# A nanobody against a strand-rich face of an endosialidase

The target was a protein from Eubacteriales annotated as an endosialidase, and the sequence used may represent a single domain of it.

Target sequence: MSIMYRRIKMSVINDLINIESDSLDFGNYELATKTKKDGIEYKGDIYKIKTFNEITKLEKNGMFVYESVPGTTVHGFRSSEEDVSFIVEGTETSSITLELEPETDYKIHIDDIYVGKNKTNLGGKLSISVDLEPGREVKVDVRKAFD

Starting nanobody (VHH): QVQLQESGGGLVQPGSSLRLSCAASGFTFSRQGMHWVRQAPGKGPEWVSIIFSRGGKTNYATSVKGRFSISRDNPSKTLYLQMNSLRPEDSAVYYCARGVVILGGELDGLNAFKYRGQGTQVTVSS

Computed backbone of the complex, before any changes:
Amino acid sequence: MSIMYRRIKMSVINDLINIESDSLDFGNYELATKTKKDGIEYKGDIYKIKTFNEITKLEKNGMFVYESVPGTTVHGFRSSEEDVSFIVEGTETSSITLELEPETDYKIHIDDIYVGKNKTNLGGKLSISVDLEPGREVKVDVRKAFD
Amino acid sequence: QVQLQESGGGLVQPGSSLRLSCAASGFTFSRQGMHWVRQAPGKGPEWVSIIFSRGGKTNYATSVKGRFSISRDNPSKTLYLQMNSLRPEDSAVYYCARGVVILGGELDGLNAFKYRGQGTQVTVSS
Repeated sequence: MSIMYRRIKMSVINDLINIESDSLDFGNYELATKTKKDGIEYKGDIYKIKTFNEITKLEKNGMFVYESVPGTTVHGFRSSEEDVSFIVEGTETSSITLELEPETDYKIHIDDIYVGKNKTNLGGKLSISVDLEPGREVKVDVRKAFD
Repeated sequence: QVQLQESGGGLVQPGSSLRLSCAASGFTFSRQGMHWVRQAPGKGPEWVSIIFSRGGKTNYATSVKGRFSISRDNPSKTLYLQMNSLRPEDSAVYYCARGVVILGGELDGLNAFKYRGQGTQVTVSS
């Protein structure tokens, strides 16, 4: 019986943030109250996570890098100078805002499908809306566009 | 299965108001955020507004903020867009949409919003 496999795919990060060799997993949208964890060292940077059912927010060295409204859980979060990628889960449509390079064009793929291009503002912010529902994982890939 | 049907467009003079409606079926409307997206002739689709599933939070493209108001009625599974102080640059086909949409960005046609209706034409002209 494969019921155990499906239960093992539970999405939330109970420790709020887990460090992998090349990525971060974070967020627990099942929490009823905002819960924080800071001082998390990863590849020379210090991270802070704030998460519950209304928001998930990740900061790197005191600077915002990911925010969702309402709360989400993120798997495989990878960031470089040129791209950000992750898998996201949640219970309902969510607004996700990333901090990227200011005034820079980025191409966005959702589940490996190109969905468009956006130029970030002076603060480097790019926002997307993703349809989330229980049991669904959505892959997000945001890549700098070169001309 | 997912069905969205827009209505309420028309030909109006600058400064006029219109109210668009979108009838939804085939999904749990009350659990999904809904968008309005528009496309003018010869241009890519442009995101207009989102209303989140619980009816409290909204966001708007800078070009329409203060003039347009998005709302929803979950019991009737209906999304609305109240458009006030219409301008010629608001002329477009308006779509209600569900799916991934870049907020404030240029959209890639059908891929940018996974579910949309047939659209309703709004023309603002002297």

Residues are numbered sequentially along each chain, without an antibody scheme. The site included target strands spanning Ile113 to Asn118 and Leu126 to Val130, together with loops bearing the acidic residues Glu92, Asp131 and Glu133. In the starting design, the binder's CDR3 loop paired with both strands through backbone hydrogen bonds, while CDR1 and CDR2 met the target around Glu92 and Thr93.

Each step made one replacement in the parent sequence, meaning the best design up to that point. Every structure, gain, loss and tie described here was estimated by computation, and none was measured.

## CDR3 along the target strands

The first step, G105R in CDR3, gave a poorer predicted binder than the starting design. Gly105 had only grazed the target's Lys117 and Asn118, and arginine found no lasting partner. Nearby, binder Glu106 and Asp108 lost their backbone pairing with target Lys117 and Val115, and binder Ile102 came away from Val115. Glycine may have allowed a loop shape that arginine could not easily adopt.

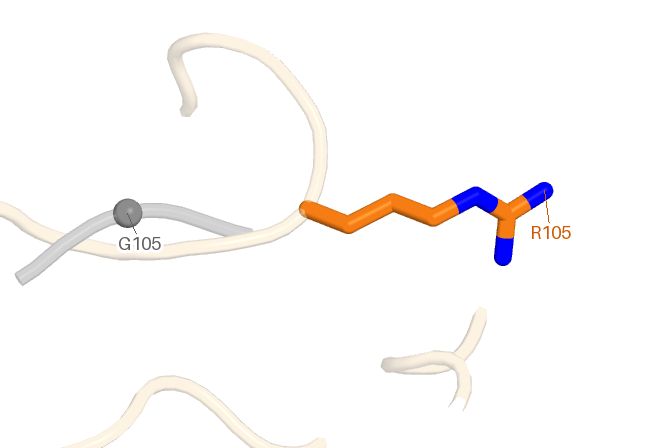
G105R is shown with the old binder laid onto the new pose, the old residue in gray and the new in orange, with no target residue (blue in other close-ups) near enough to be drawn. Each close-up shows one of several predicted models, with close polar atoms joined by dashes; the text goes by what most predictions agree on, which may be fewer bonds.

V100S, also in CDR3, outperformed the starting design in silico and became the parent sequence. Valine had made only marginal contact with target Ile110 and Ser129. Serine settled against target Ile110 and Val130 and formed a hydrogen bond to the backbone of Asp131. A small hydroxyl-bearing side chain apparently suited a spot where a backbone polar group was within reach. Farther along the loop, Ala112 took over from Asp108 in packing against target Val115, and binder Asn111 lost its bond to the backbone of target Tyr114.

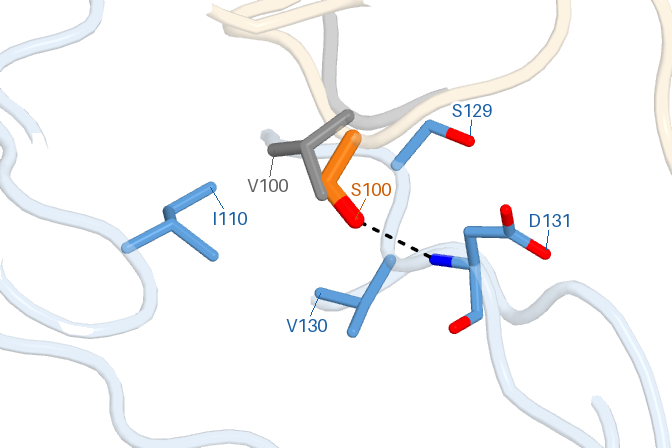
V100S is shown with target Ile110, Ser129, Val130 and Asp131.

The CDR3 replacement L103Q was inferior by the score and was dropped. Leucine had lain across target Ser127, Ile128 and Ser129. Glutamine kept the backbone bonds to target Asn118 and Ser127 and added a hydrogen bond to Ser95, but it gave up that packing. The new polar contact seemingly did not repay the loss of nonpolar cover over the strand.

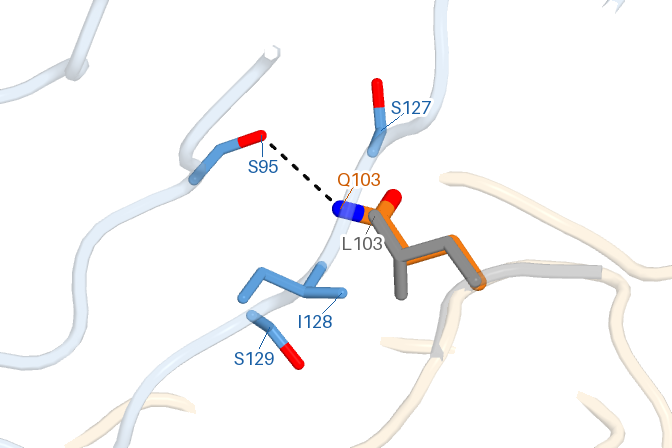
L103Q appears beside target Ser95, Ser127, Ile128 and Ser129.

## CDR1 and the middle of CDR3

With R31S in CDR1, the design was about level with the parent sequence, which stayed as it was. Arginine and serine alike only skimmed target Thr91, Glu92 and Thr93. Despite the neighboring acid, the arginine had formed no salt bridge, so its charge was probably contributing little.

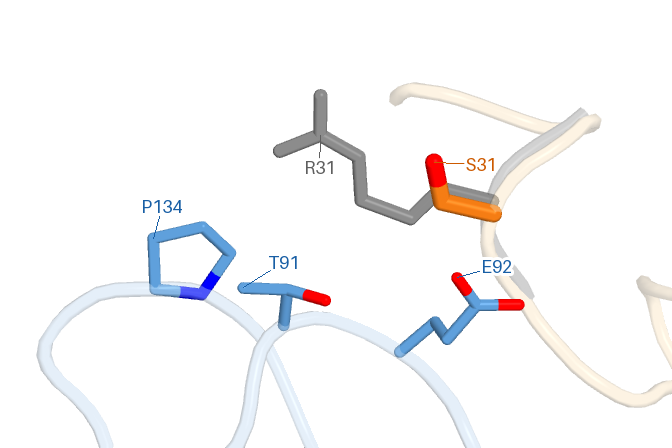
R31S is drawn with target Thr91, Glu92 and Pro134.

L103I in CDR3 produced a better predicted binder and was carried forward alongside V100S. Isoleucine preserved leucine's backbone bonds to target Asn118 and Ser127 and its packing from Ser127 to Ser129. The differences lay elsewhere: binder Phe52 reached target Ser129, binder Ile102 exchanged target Val115 for Ile128, and binder Arg98 lost some packing against target Asp131. Side chains branched at the beta carbon favor an extended backbone, which may have helped here so long as nonpolar bulk was retained. The residue's own contacts did not explain the gain.

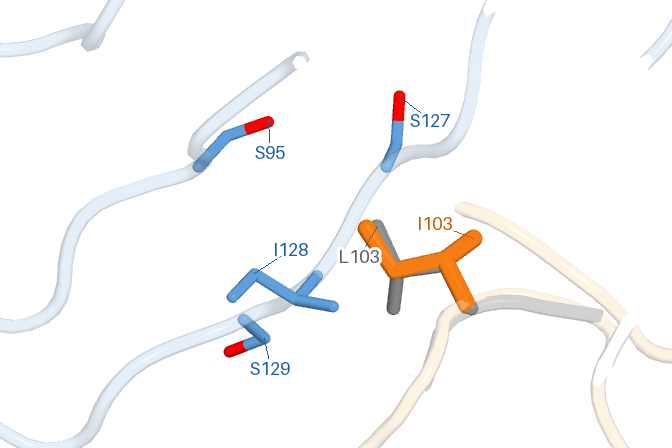
L103I is shown against target Ser95, Ser127, Ile128 and Ser129.

## The base of CDR3 and neighboring CDR2

R98L, at the base of CDR3, underperformed the new parent sequence in silico. Arginine had formed salt bridges with target Asp131 and Glu133, whereas leucine scarcely reached Asp131. Binder Arg31 and Gly99 picked up contacts, while Ile102 lost its packing on target Ile128 and Ile103 its backbone bond to target Asn118. Removing a positive charge from beside an acidic loop was the likeliest cause of the decline, and arginine was kept.

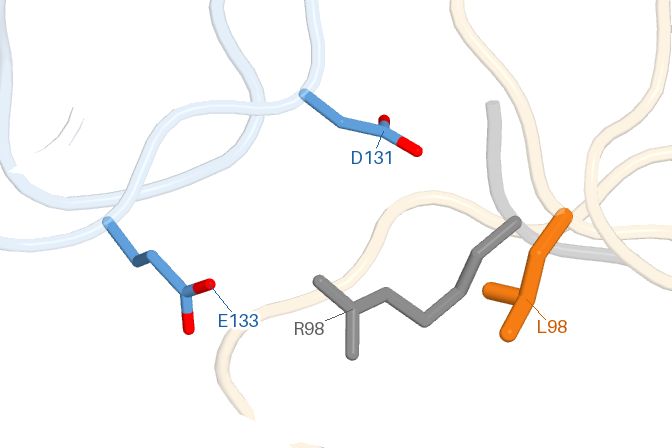
R98L appears with target Asp131 and Glu133.

The next step, S100V, restored the original CDR3 residue and was far inferior by the score. Valine still rested against target Ile110 but, having no hydroxyl, could not make serine's bond to the Asp131 backbone. Backbone pairing between binder Arg31 and target Thr93 also disappeared. Serine, which was retained, had now been favored with either leucine or isoleucine at binder position 103, strengthening the inference that its hydrogen bond mattered.

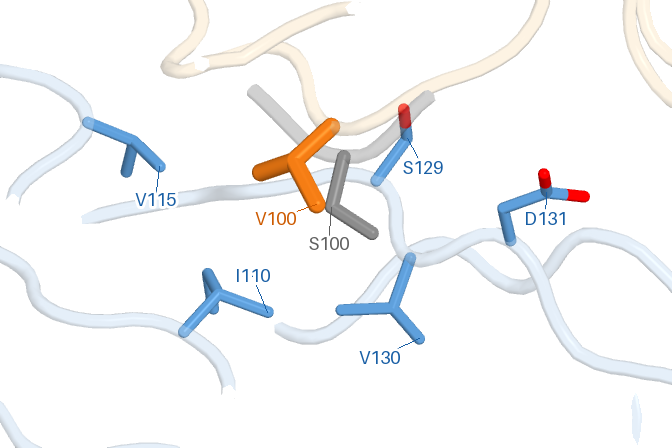
S100V is shown among target Ile110, Val115, Ser129, Val130 and Asp131.

In CDR2, F52S made a far poorer predicted binder and was discarded. The phenyl ring had covered target Thr93, Ser95 and Ser129, spanning two separate stretches of the chain, and serine held no stable contact at all. Binder Arg54 also lost its packing against target Pro70 and Glu92. Small polar residues can together offer a shallow surface for a broad ring, and serine was presumably too short to reach it.

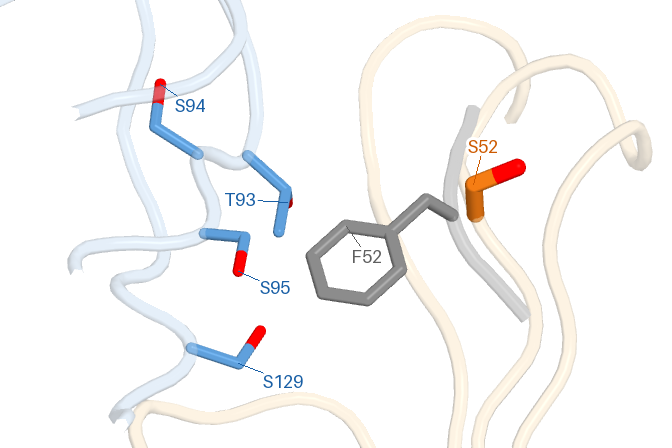
F52S is drawn with target Thr93, Ser94, Ser95 and Ser129.

R98S in CDR3 was inferior to the parent sequence by the score and was not kept. The salt bridges to target Asp131 and Glu133 gave way to a faint contact with Asp131. Binder Gly99 gained a backbone bond to that aspartate, but Gln32 and Asp108 lost their bonds to the backbones of target Leu132 and Val115. A small polar residue had thus fared like a larger nonpolar one, which pointed to arginine's charge and reach as the useful properties.

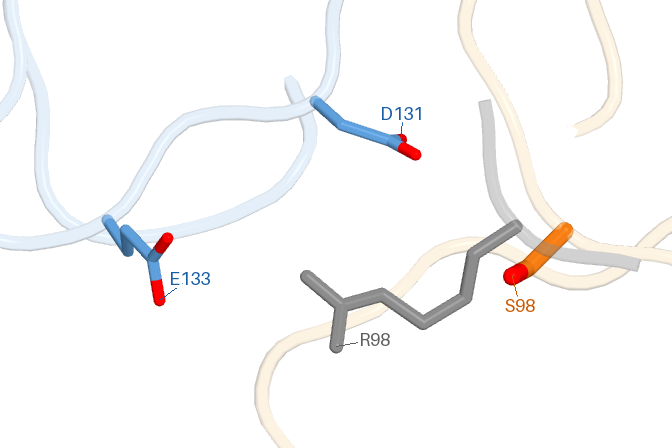
R98S is shown beside target Asp131 and Glu133.

## CDR3 near target Lys117 and Asn118

I102Y in CDR3 underperformed in silico, leaving the parent sequence unchanged. Isoleucine had sat between the strands, touching target Ile108, Gly116, Lys117, Asn118, Leu126 and Ile128. Tyrosine lost Gly116 and Lys117 and kept the rest, with no new hydrogen bond from its hydroxyl. The ring may have been too bulky for the loop to lie comfortably against the target.

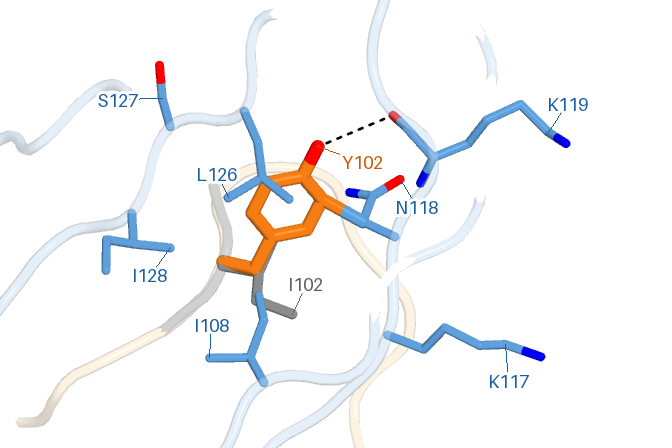
I102Y appears among target residues including Ile108, Lys117, Asn118, Leu126 and Ile128.

At the adjacent position, I103T was far inferior by the score and was set aside. Isoleucine's packing along target Ser127 to Ser129 and its backbone bonds to Asn118 and Ser127 dwindled to glancing contacts. Binder Phe52 also left target Ser129, and binder Ile102 left Ile128. Threonine is beta-branched like isoleucine, so branching alone was evidently insufficient. Taken with the glutamine result, this suggested a need for a substantial nonpolar side chain.

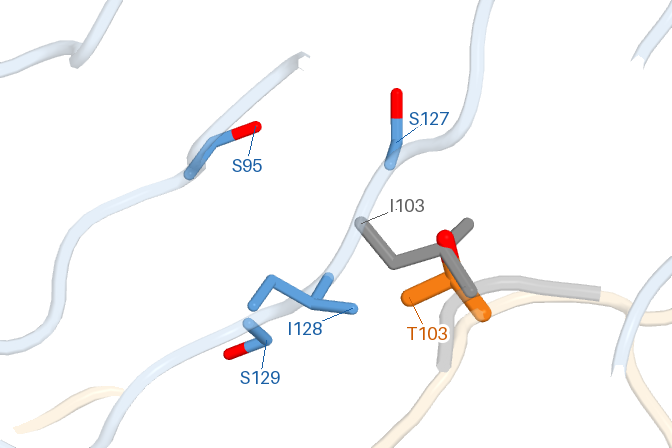
I103T is drawn with target Ser95, Ser127, Ile128 and Ser129.

E106Y, farther along CDR3, yielded a poorer predicted binder, so glutamate stayed. Tyrosine maintained the backbone pairing with target Lys117 but no longer packed against it. Binder Ile103 and Asp108 lost their backbone bonds to target Asn118 and Val115, and Phe52 lost touch with target Ser129. An acid may have been a more compatible neighbor for the lysine, although no salt bridge between them was seen.

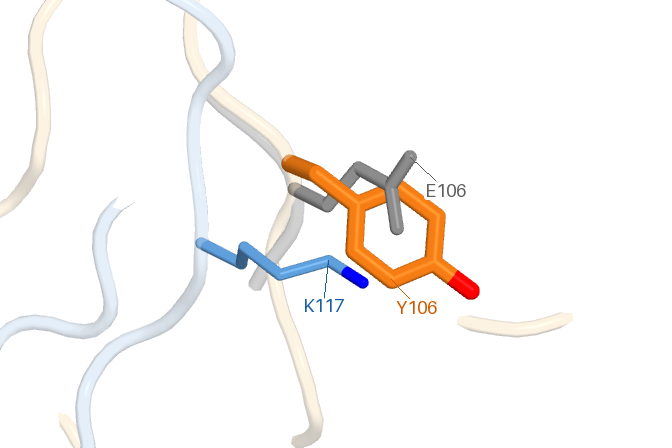
E106Y is shown next to target Lys117.

## CDR1 and CDR3 across the site

H35N in CDR1 was essentially neutral by the score, and the parent sequence kept its histidine. That residue had only brushed target Ser129, and asparagine made no persistent contact. Added packing of binder Arg98 on target Asp131 and of binder Ile102 on target Val115 brought no clear benefit. The position appeared peripheral to recognition.

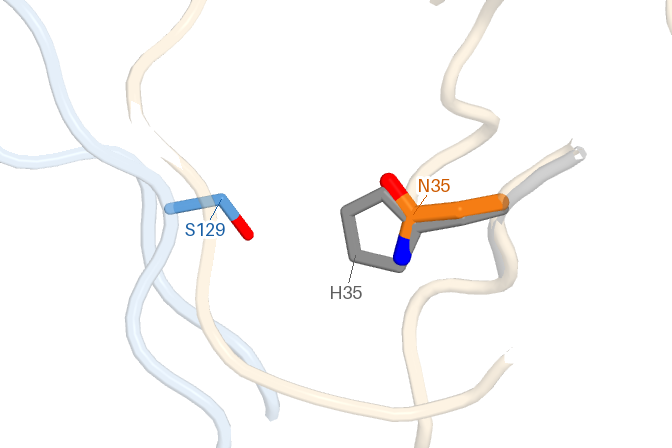
H35N appears with target Ser129.

I102A in CDR3 outperformed the parent sequence in silico and was adopted. Alanine retained contact with target Ile108 and Asn118 while giving up Gly116, Lys117, Leu126 and Ile128. Binder Asn111 meanwhile regained its hydrogen bond to the backbone of target Tyr114. Reduced packing did not in itself explain an improvement. Since tyrosine had fallen below isoleucine and alanine rose above it, a plausible reading was that less bulk let the surrounding loop seat more easily.

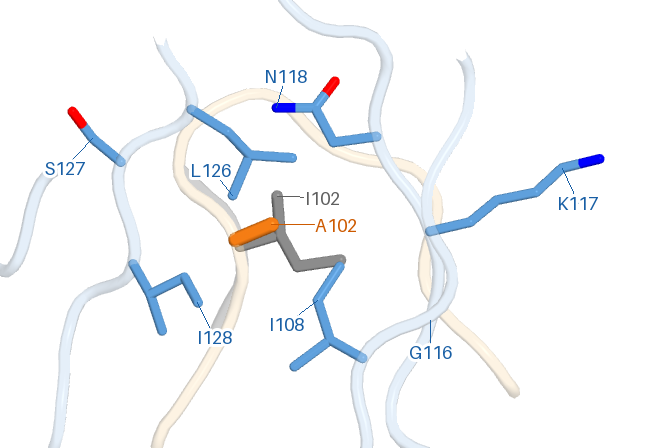
I102A is shown with target Ile108, Gly116 to Asn118, and Leu126 to Ile128.

Made in that new parent sequence, the CDR3 replacement R98N gave a poorer predicted binder and was dropped. Asparagine formed a hydrogen bond with target Asp131 and removed a close approach between arginine's positive charge and that of target Arg136. However, it forfeited the salt bridges to Asp131 and Glu133, and binder Asp108 and Asn111 lost their bonds to the backbones of target Val115 and Tyr114. Attraction to the acids seemed to outweigh any repulsion from Arg136.

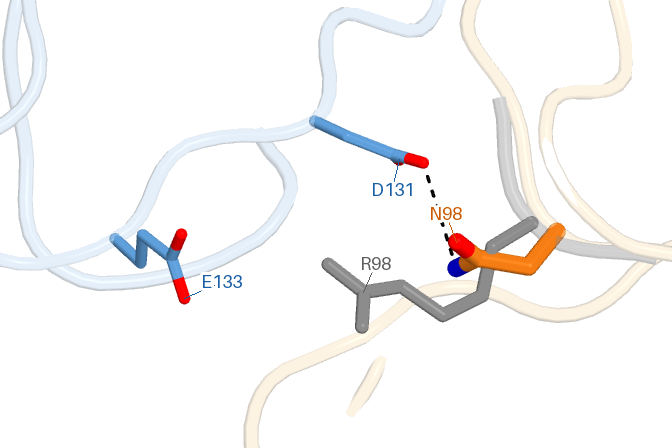
R98N is drawn beside target Asp131 and Glu133.

## The interface as a whole

The best design carried V100S, I102A and L103I. It was a far better predicted binder than the starting nanobody, and its interface was modelled with confidence.

Final sequence: QVQLQESGGGLVQPGSSLRLSCAASGFTFSRQGMHWVRQAPGKGPEWVSIIFSRGGKTNYATSVKGRFSISRDNPSKTLYLQMNSLRPEDSAVYYCARGSVAIGGELDGLNAFKYRGQGTQVTVSS

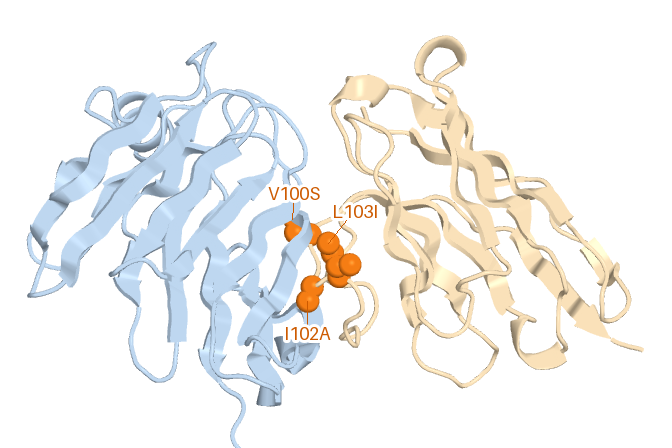
The whole final complex is shown with the target in pale blue, the binder in pale orange and the side chains that differ from the start as orange spheres.

The predictions favored a binder whose CDR3 paired with both target strands, Val101 and Ile103 bonding to target Ser129 and Ser127, and Glu106 and Asp108 to target Lys117 and Val115. On that scaffold, they favored a long, positive side chain at binder position 98 for the acidic loop and a small hydrogen-bonding one at 100 for the backbone of target Asp131. Position 102 did best with a small nonpolar residue, and 103 with a larger aliphatic one, preferably isoleucine. In CDR2, the preference was for an aromatic ring at 52 to cover target Thr93, Ser95 and Ser129.

The same predictions argued against neutral residues at binder position 98, valine at 100, a bulky ring at 102, polar side chains at 103 and a short one at 52. Arginine at 105 and tyrosine at 106 were also disfavored, each accompanied by broken backbone bonds nearby, whereas the replacements tried at 31 and 35 made little difference.